The target is an HPr domain-containing protein from unclassified Candidatus Omnitrophota.

Target sequence: MPIIKKKMIVKNKQGLHARPAAVFVQIANKFDARITVSCGKEQVNGKSIMGILMLGAEKESSIVIETDGEDAQLAMAELEKIVTKEEGL

Starting nanobody, numbered sequentially rather than by an antibody scheme: QVQLVESGGGLAQAGGSLRLSCAASGRFSSLKVAAWFRQPPGKEREFVAAGNLKNGSTYYADSVKGRFTISRDNAKNTVYLQMNSLKPEDTAVYYCAANTNLFGLGADEFEYWGQGTQVTVSS

A model of the two together, with the target as the first chain:
Amino acid sequence: MPIIKKKMIVKNKQGLHARPAAVFVQIANKFDARITVSCGKEQVNGKSIMGILMLGAEKESSIVIETDGEDAQLAMAELEKIVTKEEGL
Amino acid sequence: QVQLVESGGGLAQAGGSLRLSCAASGRFSSLKVAAWFRQPPGKEREFVAAGNLKNGSTYYADSVKGRFTISRDNAKNTVYLQMNSLKPEDTAVYYCAANTNLFGLGADEFEYWGQGTQVTVSS
């Protein structure tokens, strides 16, 4: 199974902070795929709330999500919705 | 190669304050995350607070939110833990820890550790 990598721009008004970060991690943990999120030269475990918060991706930041596993495509689709949804929480 | 040395521990009364310091030497600029852990008497080491040394993001354990603040002074290569509204259950040995990356931030995954400083809070 191929590893899926996708570059995207954070469009969520709050960035990957507070509630969007919590929602991201909750969704990520529903999938079996290994999930890595990168911003610049930094990589974090996408299933770790501390990792996502320490990454601190702001609105308009470029990130790369990597999903690897049986459900990698479904995981990517769901996580992209959270990252690119412009609506505030 | 980084060495971490904690200071500022001691005896406080409930409701009081202490400020812990964690002085880092060596390749300080390579550090990306600093954290505080504590080990209460007879219990496992537990997470207290973490901060991203580059972007300033922070994260706190629920038991200390609103009472403790992690901060840093880059000119002094020092990380602080300001502890306000202290409670007897805050009694523990406090450890400073640091990483050069954001991967593997569990309690047993930090790369560098200080020796610990005792904090005792009496009622």

Nothing here has been measured in a laboratory: all structures and effects on binding are predictions.

## Mutant 1: Y59I

Q: Y59, in the binder's CDR2, rests against M50 and L53 on a target helix. What does Y59I do?

A: Predicted affinity falls, and the mutant cannot be placed reliably on the target. A short, branched side chain probably covers this helix less well than an aromatic ring. The starting design remains the incumbent, the best so far and the base for the next mutant.

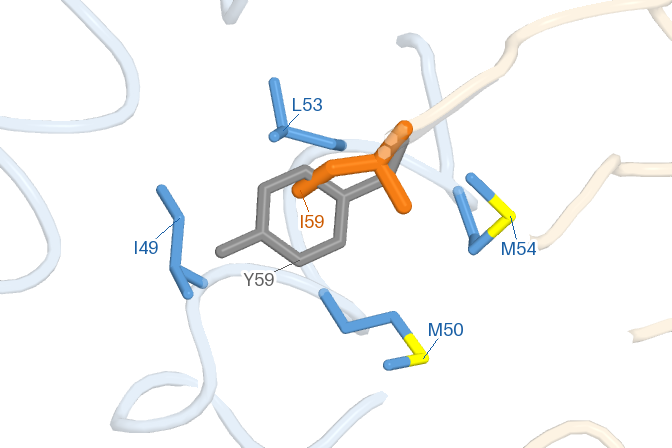
Y59I overlaid on the earlier pose, with the old side chain gray, the new one orange and target I49, M50, L53 and M54 blue. Each close-up shows one of several predicted models, with close polar atoms joined by dashes; some don't hold up in repeat predictions, and the text doesn't count them.

## Mutant 2: L102I and F103Y

Q: In CDR3, L102 touches target E42, V44 and M54, while F103 lies along target strand residues Q43, V44 and N45. How do L102I and F103Y fare together?

A: The pair scores below the incumbent and is dropped. The pose is uncertain, so either the shifted branch at 102 or the added hydroxyl at 103 could be responsible.

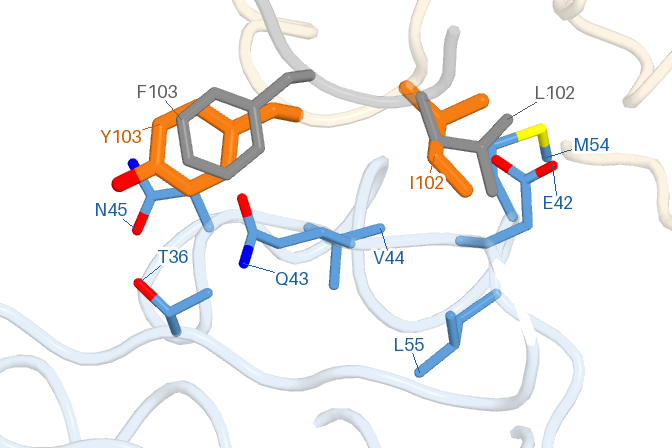
L102I and F103Y beside target E42, Q43, V44, N45 and M54.

## Mutant 3: N52V

Q: N52 in CDR2 hydrogen-bonds to the backbone of target M54. What follows from N52V?

A: The calculation strongly disfavors it and gives no dependable pose. Valine's side chain cannot form a hydrogen bond, so the mutation likely removes an anchor for the loop. N52 stays.

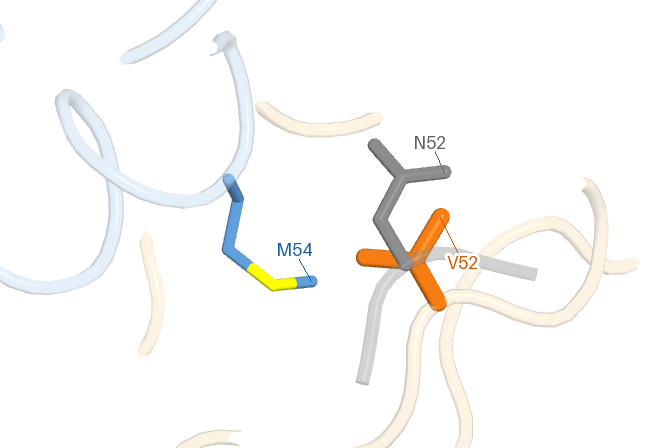
N52V next to target M54.

## Mutant 4: V33I and F103L

Q: V33 in CDR1 only grazes target M54, and binder F103 covers target Q43, V44 and N45. What happens with V33I and F103L?

A: The modelled interaction gets stronger, and this becomes the incumbent. I33 now sits against target M54, while L103 keeps target Q43 and V44 but gives up N45. Isoleucine's extra carbon may fill a gap beside the methionine, though neither mutation is tested alone.

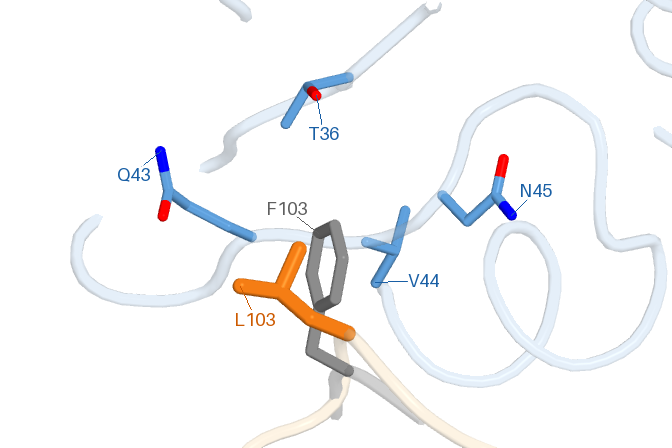
F103L with target T36, Q43, V44 and N45.

## Mutant 5: S57L

Q: In the incumbent, S57 of CDR2 lies against target M54. Which way does S57L move the prediction?

A: Predicted affinity rises, and the mutation is kept. L57 touches the same methionine, but a larger nonpolar side chain plausibly matches that greasy surface better than a hydroxyl does.

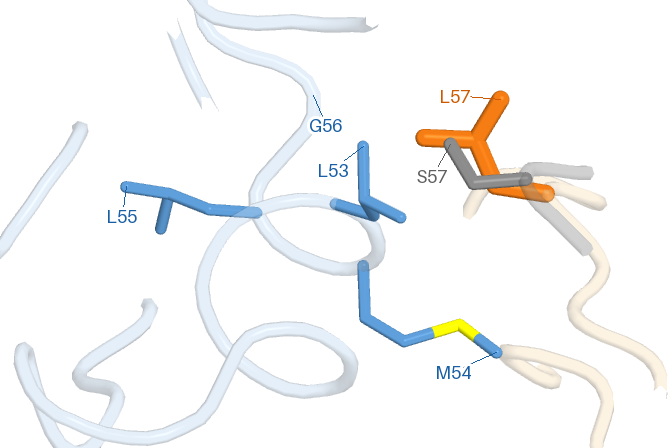
S57L near target L53, M54, L55 and G56.

## Mutant 6: N55R and G56P

Q: Binder N55 hydrogen-bonds to the backbone of target M54, and its CDR2 neighbor G56 makes no lasting contact. What is the effect of N55R with G56P?

A: The predicted effect is positive, and both carry forward. R55 hydrogen-bonds to the backbone of target L55 and G56, leans on that glycine and forms a salt bridge with target E58. Binder P56 stays off the target. Arginine's reach and charge seem suited to this target loop, but proline may also help by stiffening CDR2.

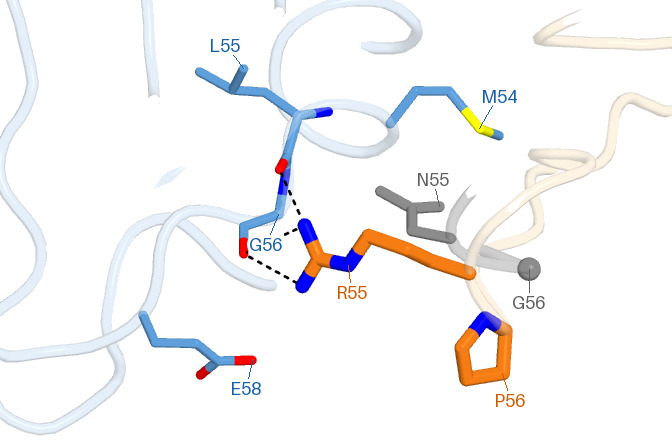
Binder mutations N55R and G56P with target M54, L55, G56 and E58.

## Mutant 7: N52S and L57S

Q: Binder N52 bonds to the backbone of target M54, and binder L57 presses on the same residue. How does N52S plus L57S compare?

A: It scores below the incumbent and is set aside. S52 loses the hydrogen bond and hardly reaches M54. S57 still touches that methionine and gains a bond to the backbone of target L53, apparently too little to make up for losing both the amide and the leucine.

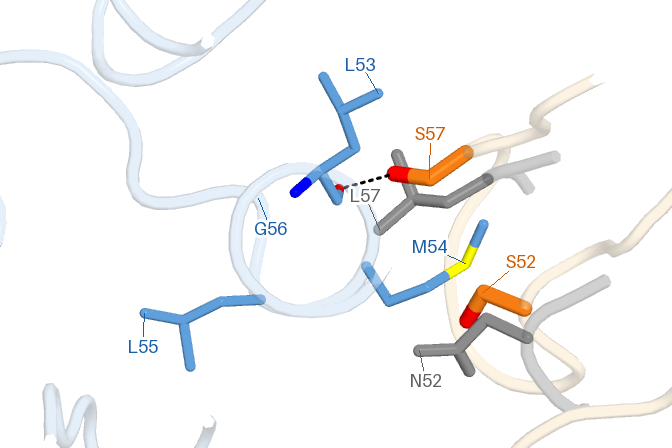
L57S and N52S alongside target L53, M54, L55 and G56.

## Mutant 8: L57E and L102V

Q: Binder L57 and L102 both meet target M54, and L102 also touches target E42 and V44. What comes of L57E with L102V?

A: The modelled interaction gets much weaker, so both leucines stay. No trustworthy pose emerges. Glutamate may put a charge against nonpolar surface, and valine may be too short to span the target's strand and helix.

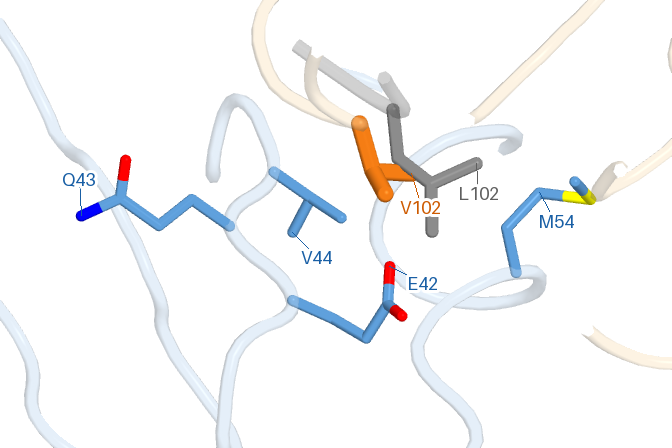
L102V with target E42, Q43, V44 and M54.

## Mutant 9: R55P and L57P

Q: Binder R55 engages target L55, G56 and E58, while binder L57 sits on target M54. What do R55P and L57P do?

A: The calculation disfavors them, and the incumbent stands. P57 still meets M54, but P55 has no persistent contact. Losing arginine's hydrogen bonds and salt bridge is a likely cost, and three consecutive prolines may also distort CDR2.

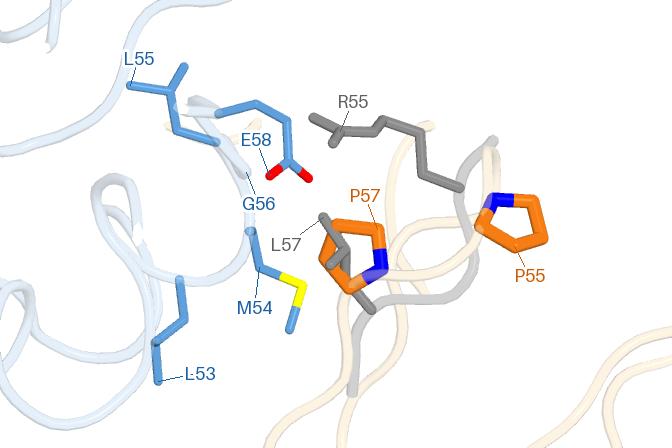
L57P and R55P near target L53, M54, L55, G56 and E58.

## Mutant 10: L57W, Y59F and L102F

Q: Binder L57 touches target M54, Y59 now covers target I49, M50 and L53, and L102 meets target E42, V44 and M54. Where do L57W, Y59F and L102F land?

A: They score far below the incumbent and are discarded. With the binder's placement unresolved, contacts cannot explain why. Rings at 57 and 102 might crowd target M54, and the missing hydroxyl at 59 could matter too.

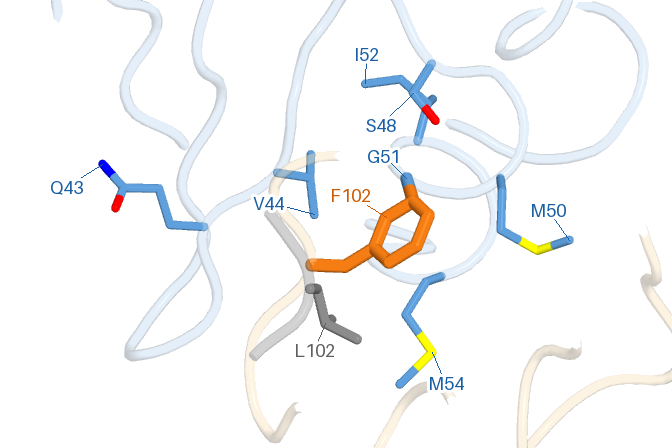
L102F among target V44, S48, M50, G51, I52 and M54.

## Mutant 11: L57F and Y59W

Q: Again, binder L57 lies on target M54, and Y59 on target I49, M50 and L53. What about L57F with Y59W?

A: Predicted affinity falls sharply, and neither is kept. F57 reaches target H17, M54 and G56, and W59 retains tyrosine's partners, but binder R55 no longer rests on target G56. The larger rings may displace the loop, although the contacts alone hardly account for so large a drop.

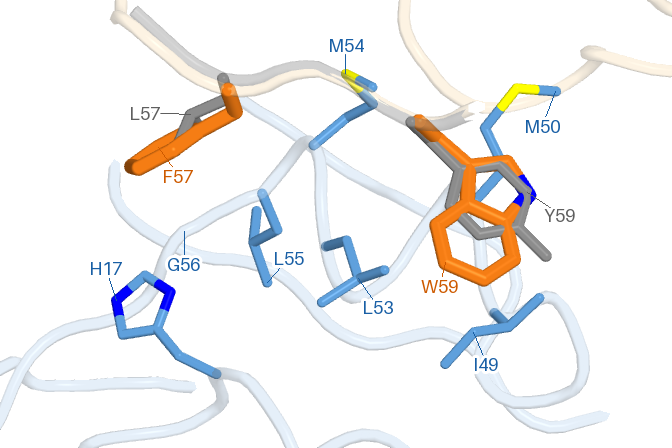
L57F and Y59W with target H17, I49, M50, L53, M54 and G56.

## Mutant 12: A50G, T58M and L103D

Q: In CDR2, A50 brushes target M50 and M54, and T58 just reaches M54. In CDR3, L103 lies on target Q43 and V44. How do A50G, T58M and L103D fare?

A: The predicted effect is strongly negative, with no reliable pose, so the incumbent holds. Aspartate would replace nonpolar contact with a negative charge on the strand bearing target E42. That is a plausible cause, but the CDR2 mutations may contribute.

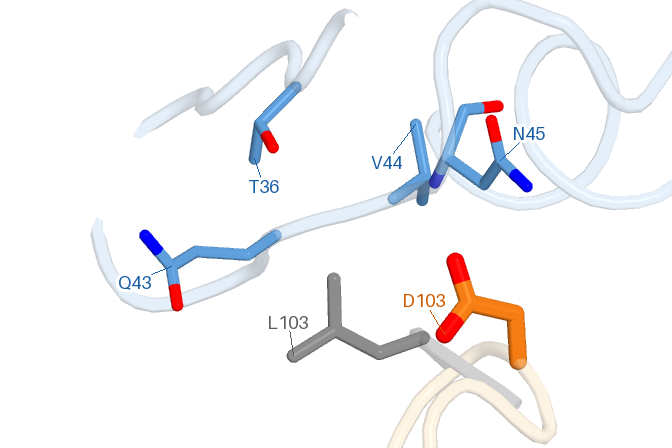
L103D overlaid on the earlier pose, with target T36, Q43, V44 and N45.

## Mutant 13: N52L

Q: Binder N52 still hydrogen-bonds to the backbone of target M54. What does N52L, a side chain of similar shape, do?

A: The modelled interaction weakens greatly, and the pose is in doubt. As with valine, the side chain cannot make the bond, which suggests that the amide matters more than the shape. N52 is retained.

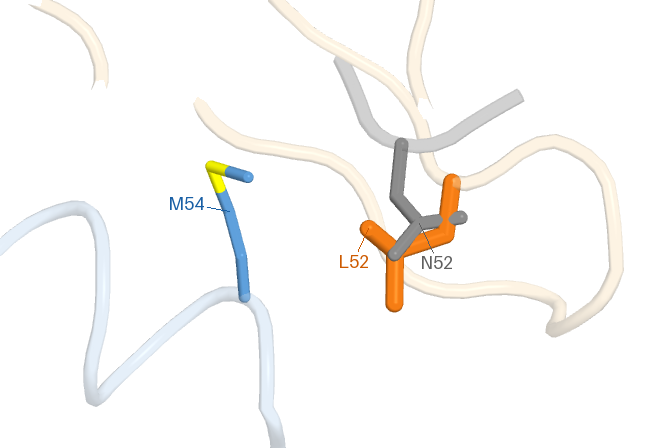
N52L next to target M54.

## Mutant 14: Y59V and L105I

Q: Binder Y59 spans target I49, M50 and L53, and L105 in CDR3 also touches M50. What results from Y59V and L105I?

A: The pair is heavily disfavored by the calculation and dropped. V59 touches target L53 and M54 but loses I49 and M50, while I105 meets M50 and M54. Reduced coverage of the helix would fit the Y59I result, though L105I may share the blame.

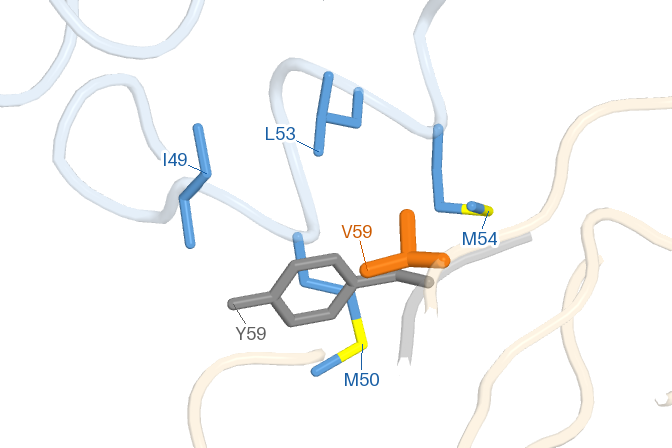
Y59V beside target I49, M50, L53 and M54.

## Mutant 15: F28Y, G104N and G106E

Q: F28 in CDR1 and G104 and G106 in CDR3 have no stable contact with the target. What do F28Y, G104N and G106E do?

A: Predicted affinity rises, making this the incumbent. None of the new residues holds a contact either, so the interface offers no direct explanation. Replacing the glycines might steady CDR3, but that is conjecture.

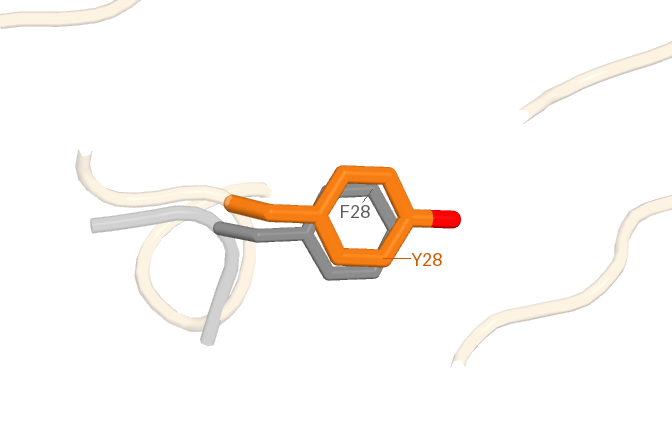
F28Y, with no target residue near enough to draw.

## Mutant 16: L103I and L105I

Q: Binder L103 rests on target Q43 and V44, and L105 on target M50. How does the calculation treat L103I with L105I?

A: The mutant scores below the incumbent, and the leucines stay. Both isoleucines keep the same partners, but binder A50 loses its contact with target M50. Branching nearer the backbone may subtly shift the fit.

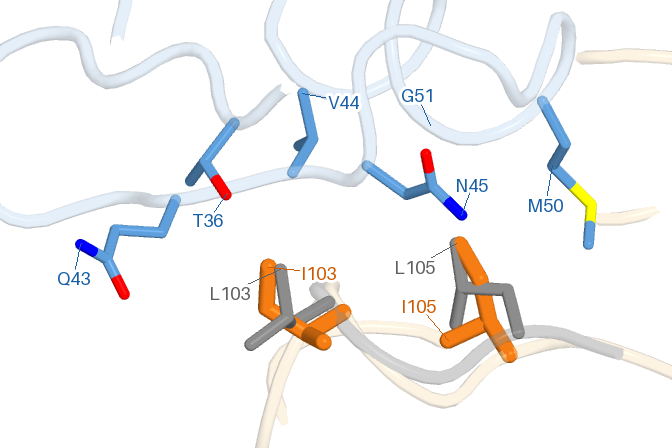
L103I and L105I with target Q43, V44, N45, M50 and G51.

## What the predictions favor

The best design is mutant 15, which scores far above the start. It carries F28Y, V33I, N55R, G56P, S57L, F103L, G104N and G106E, and its interface is predicted with confidence.

Final sequence: QVQLVESGGGLAQAGGSLRLSCAASGRYSSLKIAAWFRQPPGKEREFVAAGNLKRPLTYYADSVKGRFTISRDNAKNTVYLQMNSLKPEDTAVYYCAANTNLLNLEADEFEYWGQGTQVTVSS

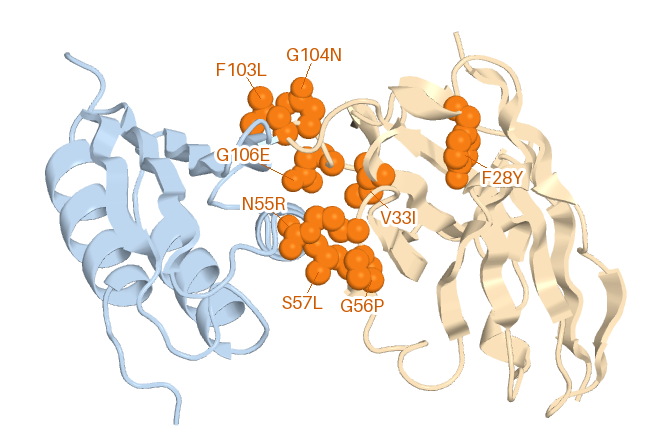
The final complex, with the target pale blue, the binder pale orange and side chains that differ from the start as orange spheres.

The predictions favor a close nonpolar fit around target M50 and M54, supplied by binder I33, F47, A50, L57, L102 and L105, with tyrosine at 59 covering target I49, M50 and L53. Leucines at binder 102 and 103 suit the strand around target V44.

Polar residues complete the modelled interface. The binder's N52 amide bonds to the backbone of target M54, its R55 reaches target E58 and the nearby backbone, and its K32, never varied, forms a salt bridge with target E42.

The calculation disfavors nonpolar replacements at binder 52 and short, branched ones at 59. On the less certain evidence of combined mutations, it also argues against large rings at 57 and 102, tryptophan at 59, acids at 57 and 103, prolines at 55 and 57, and exchanging the CDR3 leucines for side chains that branch nearer the backbone.